# Side-chain swaps in a minibinder against a Turnera subulata cystatin

The target was a cystatin domain-containing protein from Turnera subulata: MLLVTIEAGGWAPIKDVEDLHVREVAQYAVSEHGRLKHLQLKLDKVVEGETQKDSGITYRLVLTVEEKGADTKDYTVVVVEENAKLHLKYFKKMT

The starting design was an 89-residue minibinder: DLEKIKRQAIRYLKNNKNYNEQKGDKGKRYYFFYLEVDGQWYFIGLLYKRIGPGRWRLIAFRAVEADPPPESKDDEYYYSDDDEDLLLQ

The predicted pose of the binder on its target:
């Protein structure tokens, strides 16, 4: 199977959620959302994710996130990395 | 420039407690925080690996440009409307 064709405008699965890059994107999303919405959020786990390469790199991640005083919930987040900068585009509780 | 940011990030981690810590597999620890260097804010990632009792080695570093963190204010409230989060739906 040619992994190159999957990367050409399609979504590619993230194989290593222990990578610093992936962990940084996940933590950025949680920290930025918490900052903007004045929530105390803690990243629990990166469950899975995928990337899409275009003019930059778009990360679509499924995270478990704990809000203080509440149970851990699953969230879908989207972060765009472009020109050495991160932009939070989507942060929403699943289901 | 990147080496300067790295040195200041390590110094920040040693002297401050305002960071997020994550644990990883196989003795890995991650540290994330905002840091201003020469007027530019960064979101910093540092990855340490345990190499012995009480011994840690920095094995990866990232710095990405970011907006500064907001000042804490009592009158800032969470909105139930996540308009900024809906741009990609």
């Amino acid at each position: 199977m040619l992994l190159v064709t999957i990367e050409a405008g399609g979504w590619a699965p993230i194989k290593d959620v222990e990578d610093l890059h992936v962990r940084e994107v996940a933590q950025y999303a949680v920290s930025e959302h918490g900052r903007l919405k004045h929530l105390q959020l803690k990243l629990d786990k990166v469950v899975e994710g995928e990337t899409q390469k275009d003019s930059g790199i778009t990360y679509r991640l499924v995270l478990t996130v704990e809000e203080k005083g509440a149970d851990t919930k699953d969230y879908t987040v989207v972060v765009v990395e472009e020109n050495a900068k991160l932009h939070l585009k989507y942060f929403k509780k699943m289901t | 420039d990147l080496e300067k940011i790295k040195r200041q990030a390590i110094r920040y981690l040693k002297n401050n407690k305002n960071y997020n810590e994550q644990k990883g597999d196989k003795g890995k620890r991650y540290y994330f925080f905002y840091l201003e260097v020469d007027g530019q804010w960064y979101f910093i990632g540092l990855l340490y690996k345990r190499i012995g009792p009480g011994r840690w080695r920095l094995i990866a570093f990232r710095a990405v440009e970011a907006d500064p963190p907001p000042e804490s204010k009592d009158d800032e409230y969470y909105y139930s409307d996540d308009d900024e989060d809906l741009l990609l739906q």

The site centred on a target helix that presented Leu20, His21, Arg23, Glu24, Gln27 and Tyr28, with Glu18 in a loop just before it. It continued along the helix to Lys37 and onto the strands and loop between Glu81 and Lys93. The starting binder laid a four-stranded sheet against this surface, while a long loop and a terminal helix reached toward the target's Lys37 and Tyr90.

Every structure and every statement about binding here came from computation, not from experiment. Each candidate was made from the current lead, the best design up to that point, and compared with it.

1. The swap R62Y, in the binder's fourth strand, decreased predicted affinity. Arg62 had rested against the target's Leu20, His21 and Glu24, with a hydrogen bond to His21 and salt bridges to Glu24 and Glu81. Tyrosine kept the packing and hydrogen-bonded to His21 and Glu81, but its neutral ring could not form salt bridges. The ring may have suited this polar spot less well than a flexible chain did. A new salt bridge from binder Asp83 to target Lys37 did not make up the difference, and Arg62 stayed.

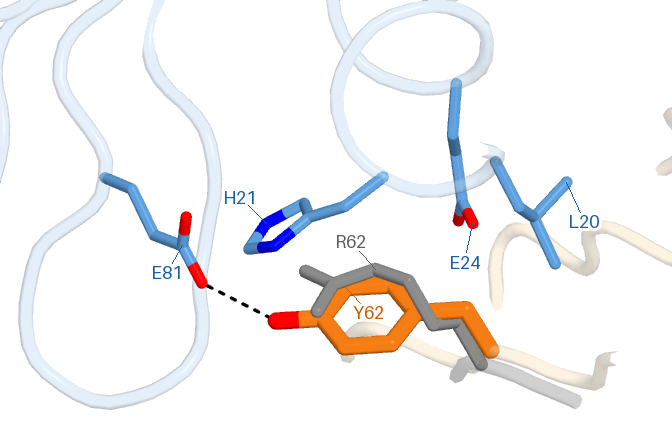
R62Y, with the old side chain in gray, the new one in orange, and the target's Leu20, His21, Glu24 and Glu81 in blue. Throughout, dashed lines are the polar contacts of just the one model drawn; a bond that most other predictions lack is treated as absent in the text.

2. Predicted affinity decreased sharply when R62F and E65Q were made together in the fourth strand. No reliable bound arrangement emerged, so there were no new contacts to inspect. Phenylalanine could offer none of Arg62's polar bonds to the target's His21, Glu24 and Glu81, which made it a plausible cause. However, binder Glu65 had also touched target Lys85 and shared a backbone hydrogen bond with Ala84, so the blame could not be assigned to either swap. Both were dropped.

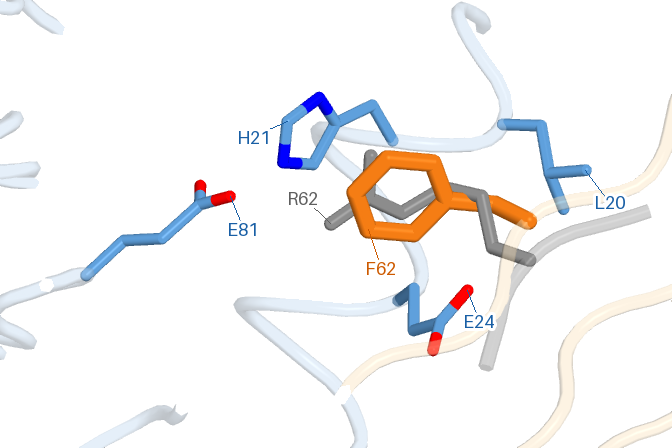
R62F beside the target's Leu20, His21, Glu24 and Glu81.

3. F32N, in the binder's second strand, caused a large decrease in predicted affinity. Phe32 had lain across the target helix, touching Leu20, Arg23, Glu24 and Gln27, and with asparagine there the binder could not be placed with confidence. Even charged and polar side chains have carbon-rich stems that an aromatic ring can cover, and a small amide probably could not do that job. The starting design remained the current lead.

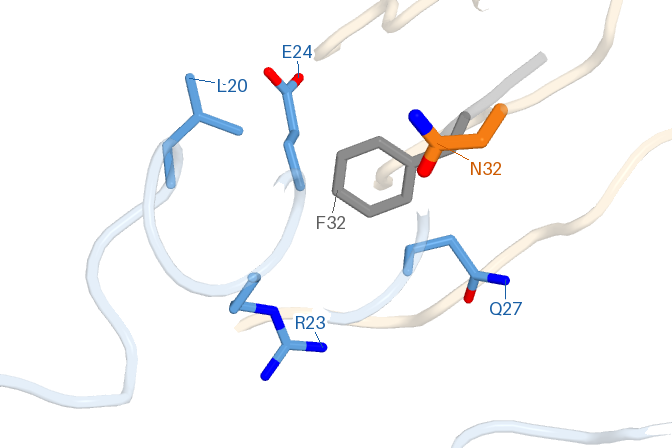
F32N with the target's Leu20, Arg23, Glu24 and Gln27.

4. With N20W in the binder's first strand, predicted affinity increased. Asn20 had touched only the target's Gln27, whereas tryptophan reached both Gln27 and Ser31, a helical turn farther along. Its broad double ring probably helped by covering more of the helix. Elsewhere, binder Gln22 settled against target Arg23 and hydrogen-bonded to its backbone, and binder Tyr78 met target Lys89. This candidate became the current lead.

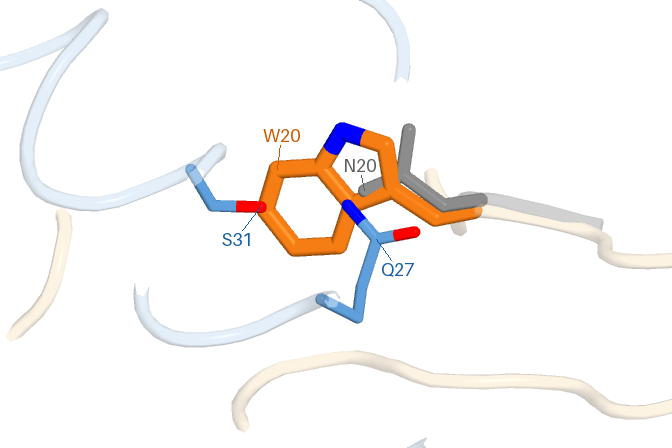
N20W next to the target's Gln27 and Ser31.

5. Pairing R62H in the fourth strand with D85R in the binder's terminal helix decreased predicted affinity steeply. His62 still touched the target's Leu20, His21 and Glu24 and hydrogen-bonded to the latter two, but the salt bridges were gone. Position 85 had no lasting contact with the target in either the current lead or this candidate. The binder also shifted, losing the hydrogen bonds from its Gln22 to the target's Arg23 backbone and from its Tyr34 to target Glu32. Either swap could have been responsible, and neither was kept.

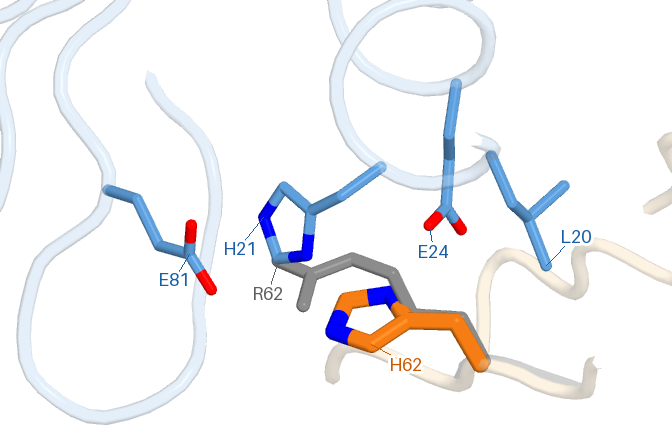
R62H among the target's Leu20, His21, Glu24 and Glu81.

6. Q22A, in the first strand, led to a decrease in predicted affinity. Binder Gln22 had hydrogen-bonded to the target's Gln27 and to both the side chain and backbone of Arg23. Alanine only grazed Arg23, and the neighbouring binder Lys23 lost its backbone hydrogen bond to that residue too. Binder Tyr79 picked up contacts with target His33 and Phe91, but glutamine's reach and bonding ability apparently counted for more. Gln22 was retained.

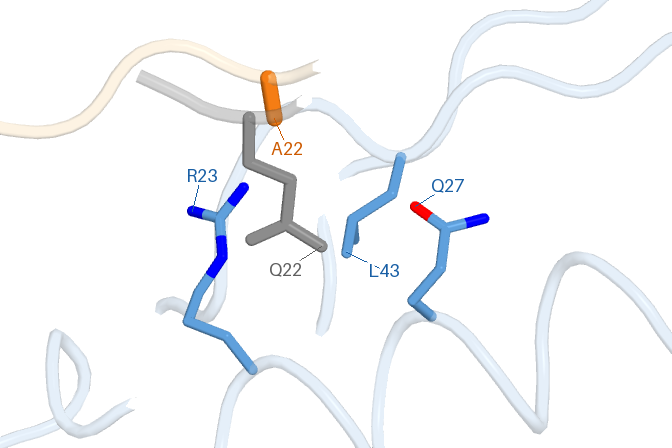
Q22A with the target's Arg23, Gln27 and Leu43.

7. Predicted affinity decreased with F43L, in the binder's third strand. Phe43 had spanned the target's Glu24, Gln27 and Tyr28, while leucine no longer reached Gln27. The binder moved, loosening the hold of its Gln22 on target Arg23 and breaking the hydrogen bond from its Tyr34 to target Glu32. Being hydrophobic did not seem to be enough here, and the wide, flat ring may have helped seat the sheet. The swap was discarded.

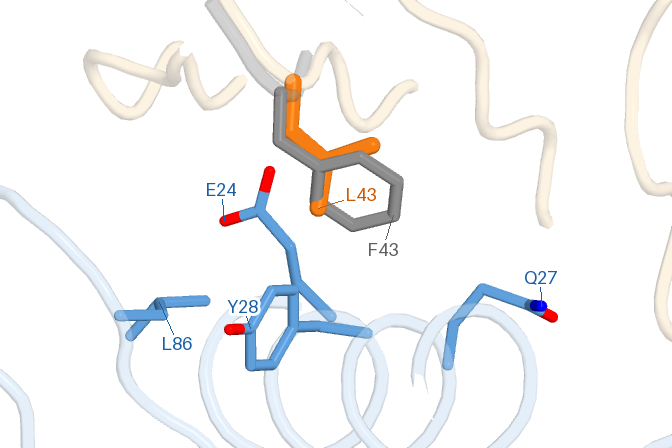
F43L near the target's Glu24, Gln27, Tyr28 and Leu86.

8. The first-strand swap W20F decreased predicted affinity. Phenylalanine lay against the same target residues as tryptophan, Gln27 and Ser31, so the contacts alone did not explain the result. One reading, which also fitted the original asparagine, was that the largest side chain covered the most surface. Trp20 stayed.

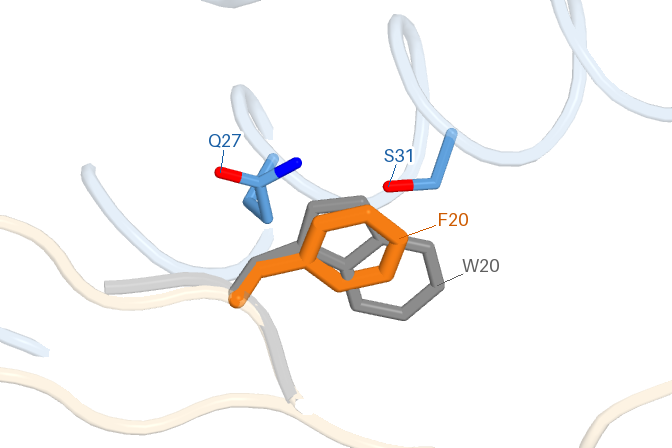
W20F beside the target's Gln27 and Ser31.

9. D85E, in the binder's terminal helix, left predicted affinity essentially unchanged. Neither aspartate nor glutamate held a stable contact with the target. The swap preserved the negative charge and added only one carbon, so the interface presumably had little to respond to. The current lead kept Asp85.

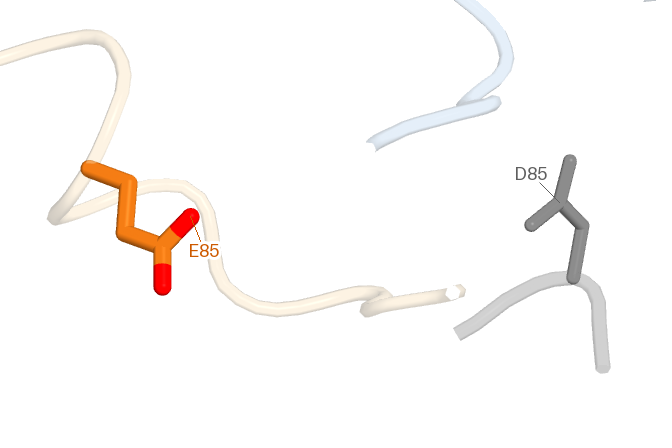
D85E, with the old binder laid onto the new pose and no target residue close enough to be drawn.

10. Together, E65Y in the fourth strand and Y78E in the long loop increased predicted affinity. Tyr65 kept the backbone hydrogen bond to the target's Ala84 and added packing against Ala84 and Lys85. Binder Tyr78 had leaned on target Lys89, whereas Glu78 found no steady partner. Next to it, binder Tyr79 now hydrogen-bonded to target His33 and nestled against His33 and Phe91. The gain could have come from the new ring, a rearranged loop or both, and both swaps were carried into the new current lead.

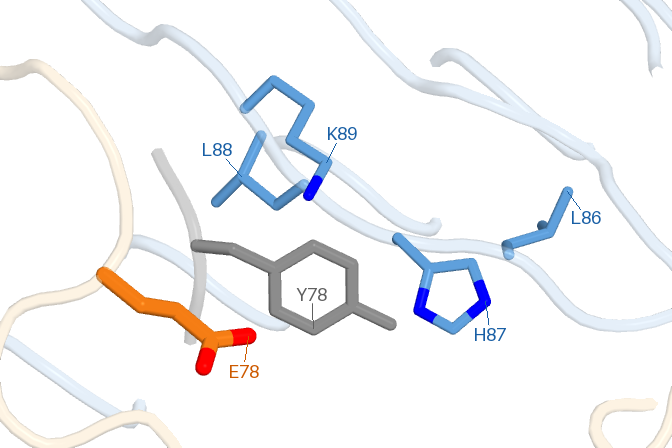
Y78E with the target's Leu86, His87, Leu88 and Lys89.

11. After G24E in the binder's first strand, predicted affinity decreased. Gly24 had only brushed the target's Glu18 and Arg23. Glutamate formed a salt bridge with Arg23, but also brought its negative charge close to Glu18. On either side, binder Lys23 and Asp25 lost their backbone hydrogen bonds to target Arg23 and Glu18, respectively. Repulsion and a disturbed backbone probably cost more than the salt bridge gave, and glycine was kept.

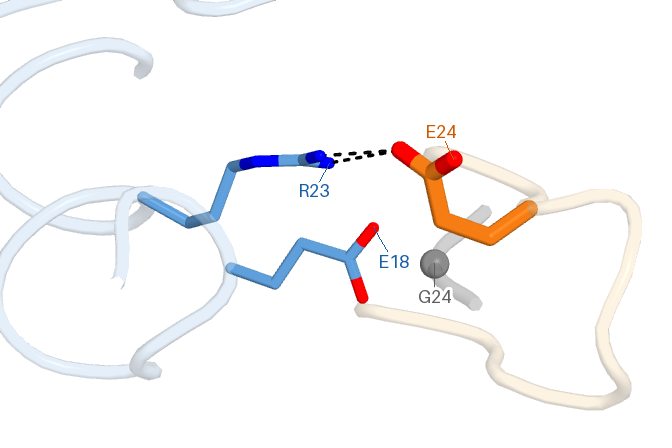
G24E next to the target's Glu18 and Arg23.

12. A candidate combining F43M in the third strand with D81S in the long loop showed a large decrease in predicted affinity. Met43 touched only the target's Glu24, giving up Gln27 and Tyr28. Binder Asp81 had packed against target Lys37 and formed a salt bridge with it, which serine reduced to a hydrogen bond. The links from binder Tyr34 to target Glu32 and from binder Arg62 to target Glu81 also vanished. The lost coverage echoed F43L, although the effects of the two swaps could not be separated. Neither went forward.

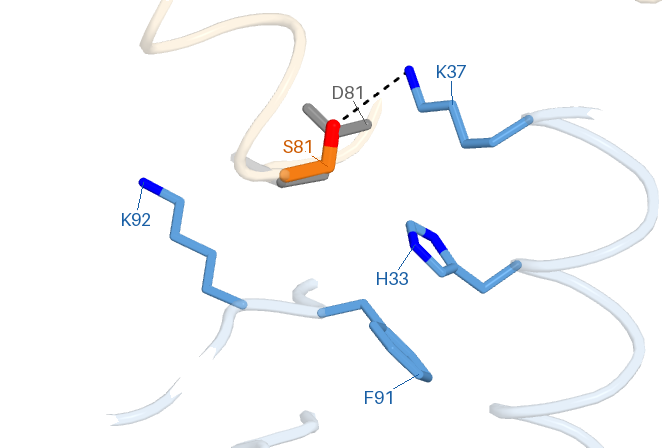
D81S near the target's His33, Lys37, Phe91 and Lys92.

13. Predicted affinity held about level with R62N, in the fourth strand. Asparagine gave up the salt bridges to the target's Glu24 and Glu81, but touched Leu20 and Glu24 and hydrogen-bonded to His21 and Glu24. The backbone of binder Gly45 also gained a hydrogen bond to target Glu24. A positive charge at position 62 therefore seemed dispensable, at least in this design, and the rings tried earlier may have fitted poorly in shape. With no clear gain, Arg62 remained.

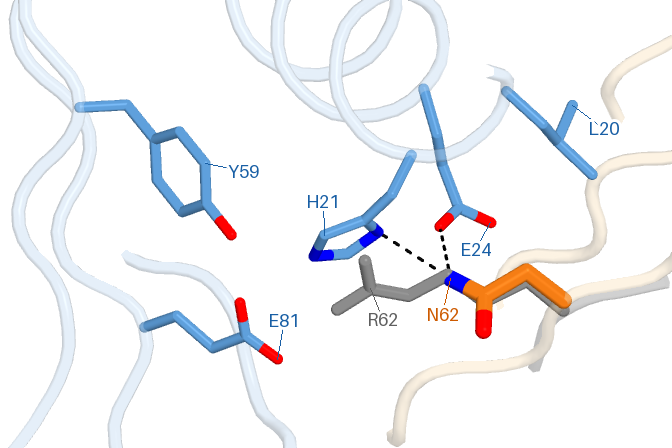
R62N with the target's Leu20, His21, Glu24, Tyr59 and Glu81.

14. G45I in the third strand and D81E in the long loop jointly decreased predicted affinity. Isoleucine pressed against the target's Glu24, which glycine had hardly touched. The binder's new Glu81 kept the salt bridge to target Lys37 but lost the packing. Binder Tyr34 and Phe43 gained contacts farther along the target helix, while binder Gln22 and Lys23 lost hydrogen bonds to target Arg23. The branched isoleucine may have pried the first strand away, but it was never tested alone. Both swaps were set aside.

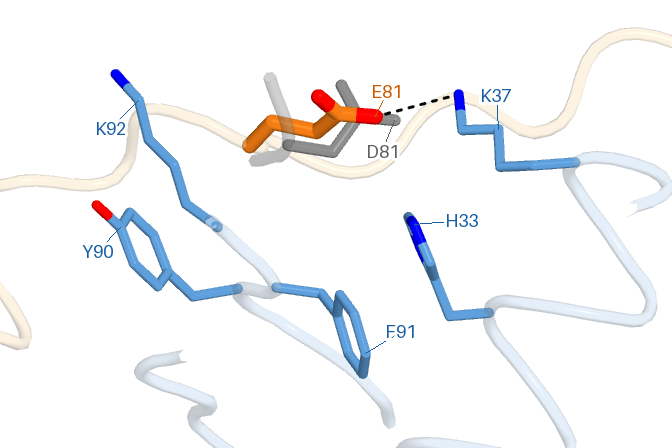
D81E beside the target's His33, Lys37, Tyr90, Phe91 and Lys92.

15. The third-strand swap I44K decreased predicted affinity greatly. Both isoleucine and lysine made only glancing contact with the target's Glu24, so direct contacts did not account for the drop. Elsewhere, binder Gln22 lost touch with target Leu43 and binder Ala60 with target Leu20, while binder Tyr77 gained contact with target Leu88. Because side chains alternate faces along a strand, Ile44 probably pointed away from the interface and supported the binder's own fold, a role ill suited to a charged residue. Ile44 stayed.

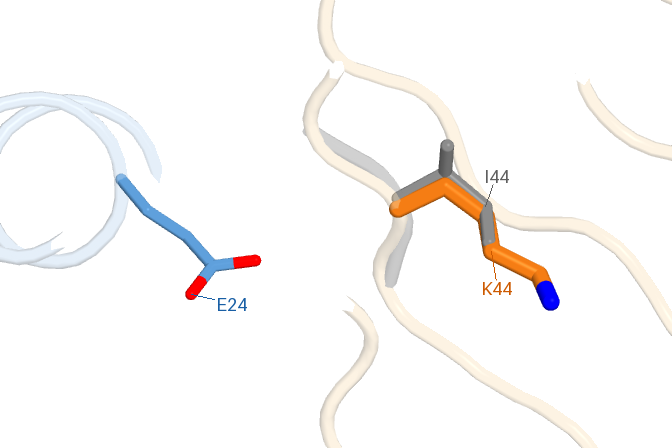
I44K with the target's Glu24.

16. Predicted affinity increased with P70T, in the binder's long loop. Pro70 had touched the target's Arg35 in the starting design, but by now it had no consistent contact, and threonine made none either. The only other change was that binder Val64 stopped touching target Ala84, so the contacts did not explain the gain. Removing proline's backbone constraint may have let the loop settle more comfortably. This candidate became the current lead.

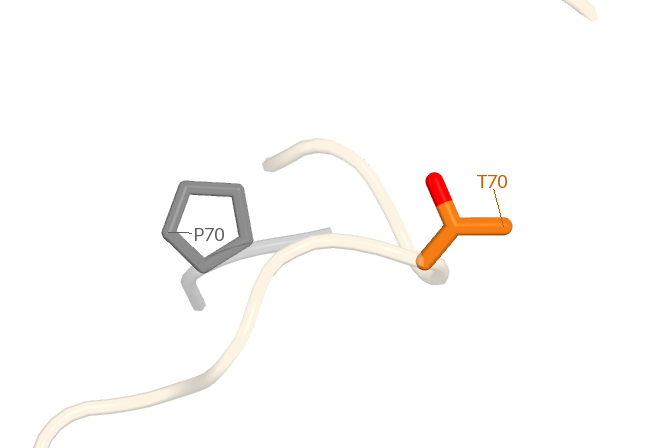
P70T, with the old binder overlaid on the new pose and no target residue near enough to be drawn.

17. K73Y, in the same loop, made no appreciable difference to predicted affinity. Lys73 had rested on the target's Leu36, while tyrosine found no lasting partner. Binder Val64 regained its contact with target Ala84, and the backbone of binder Glu71 hydrogen-bonded to target Arg35. These changes may have cancelled out, and the swap was not adopted.

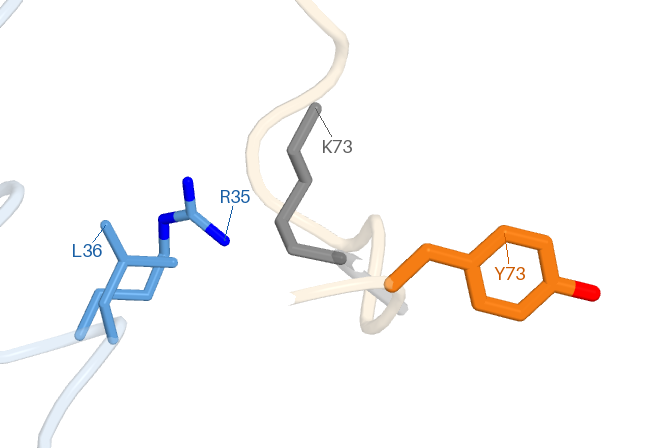
K73Y near the target's Arg35 and Leu36.

The best design overall was candidate 16, which carried N20W, E65Y, P70T and Y78E. Its interface was modelled with confidence, and its predicted affinity had increased greatly over that of the starting design.

Its sequence was: DLEKIKRQAIRYLKNNKNYWEQKGDKGKRYYFFYLEVDGQWYFIGLLYKRIGPGRWRLIAFRAVYADPPTESKDDEYEYSDDDEDLLLQ

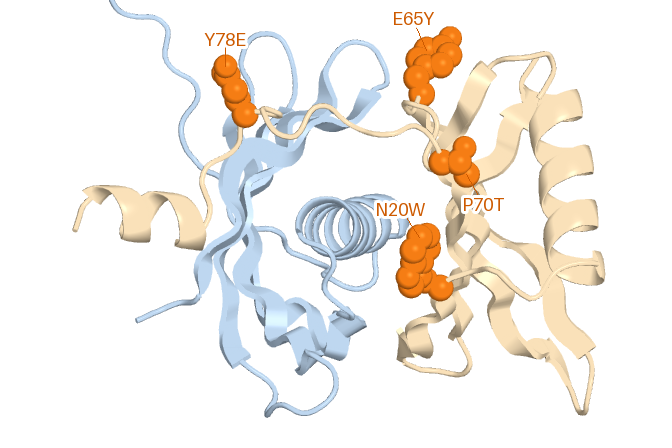
The whole final complex, with the target in pale blue, the binder in pale orange and the side chains that differ from the start as orange spheres.

Against this target, the predictions favored broad aromatic side chains laid over the helix. Binder Trp20 covered the target's Gln27 and Ser31, binder Phe32 covered Leu20, Arg23, Glu24 and Gln27, and binder Phe43 covered Glu24, Gln27 and Tyr28. Around those rings, they favored hydrogen-bonding side chains: glutamine at binder position 22 for the target's Arg23 and Gln27, and arginine or asparagine at position 62 for its His21 and Glu24.

At the edges of the site, the favored design set Tyr65 against the target's Ala84 and Lys85, and Tyr79 against its His33 and Phe91. The binder's acidic Asp81, Asp83, Glu84 and Asp85 paired with the target's Lys37 or Lys92, though no swap isolated the value of those bridges. Threonine was preferred to proline at binder position 70, even without a steady target contact.

The predictions argued against shrinking the binder's side chains at positions 20, 22, 32 and 43, placing glutamate at position 24 beside the target's Glu18, or replacing the hydrophobic Ile44 with lysine. Rings at binder position 62 and bulk at position 45 also looked unfavorable, although much of that evidence came from paired swaps.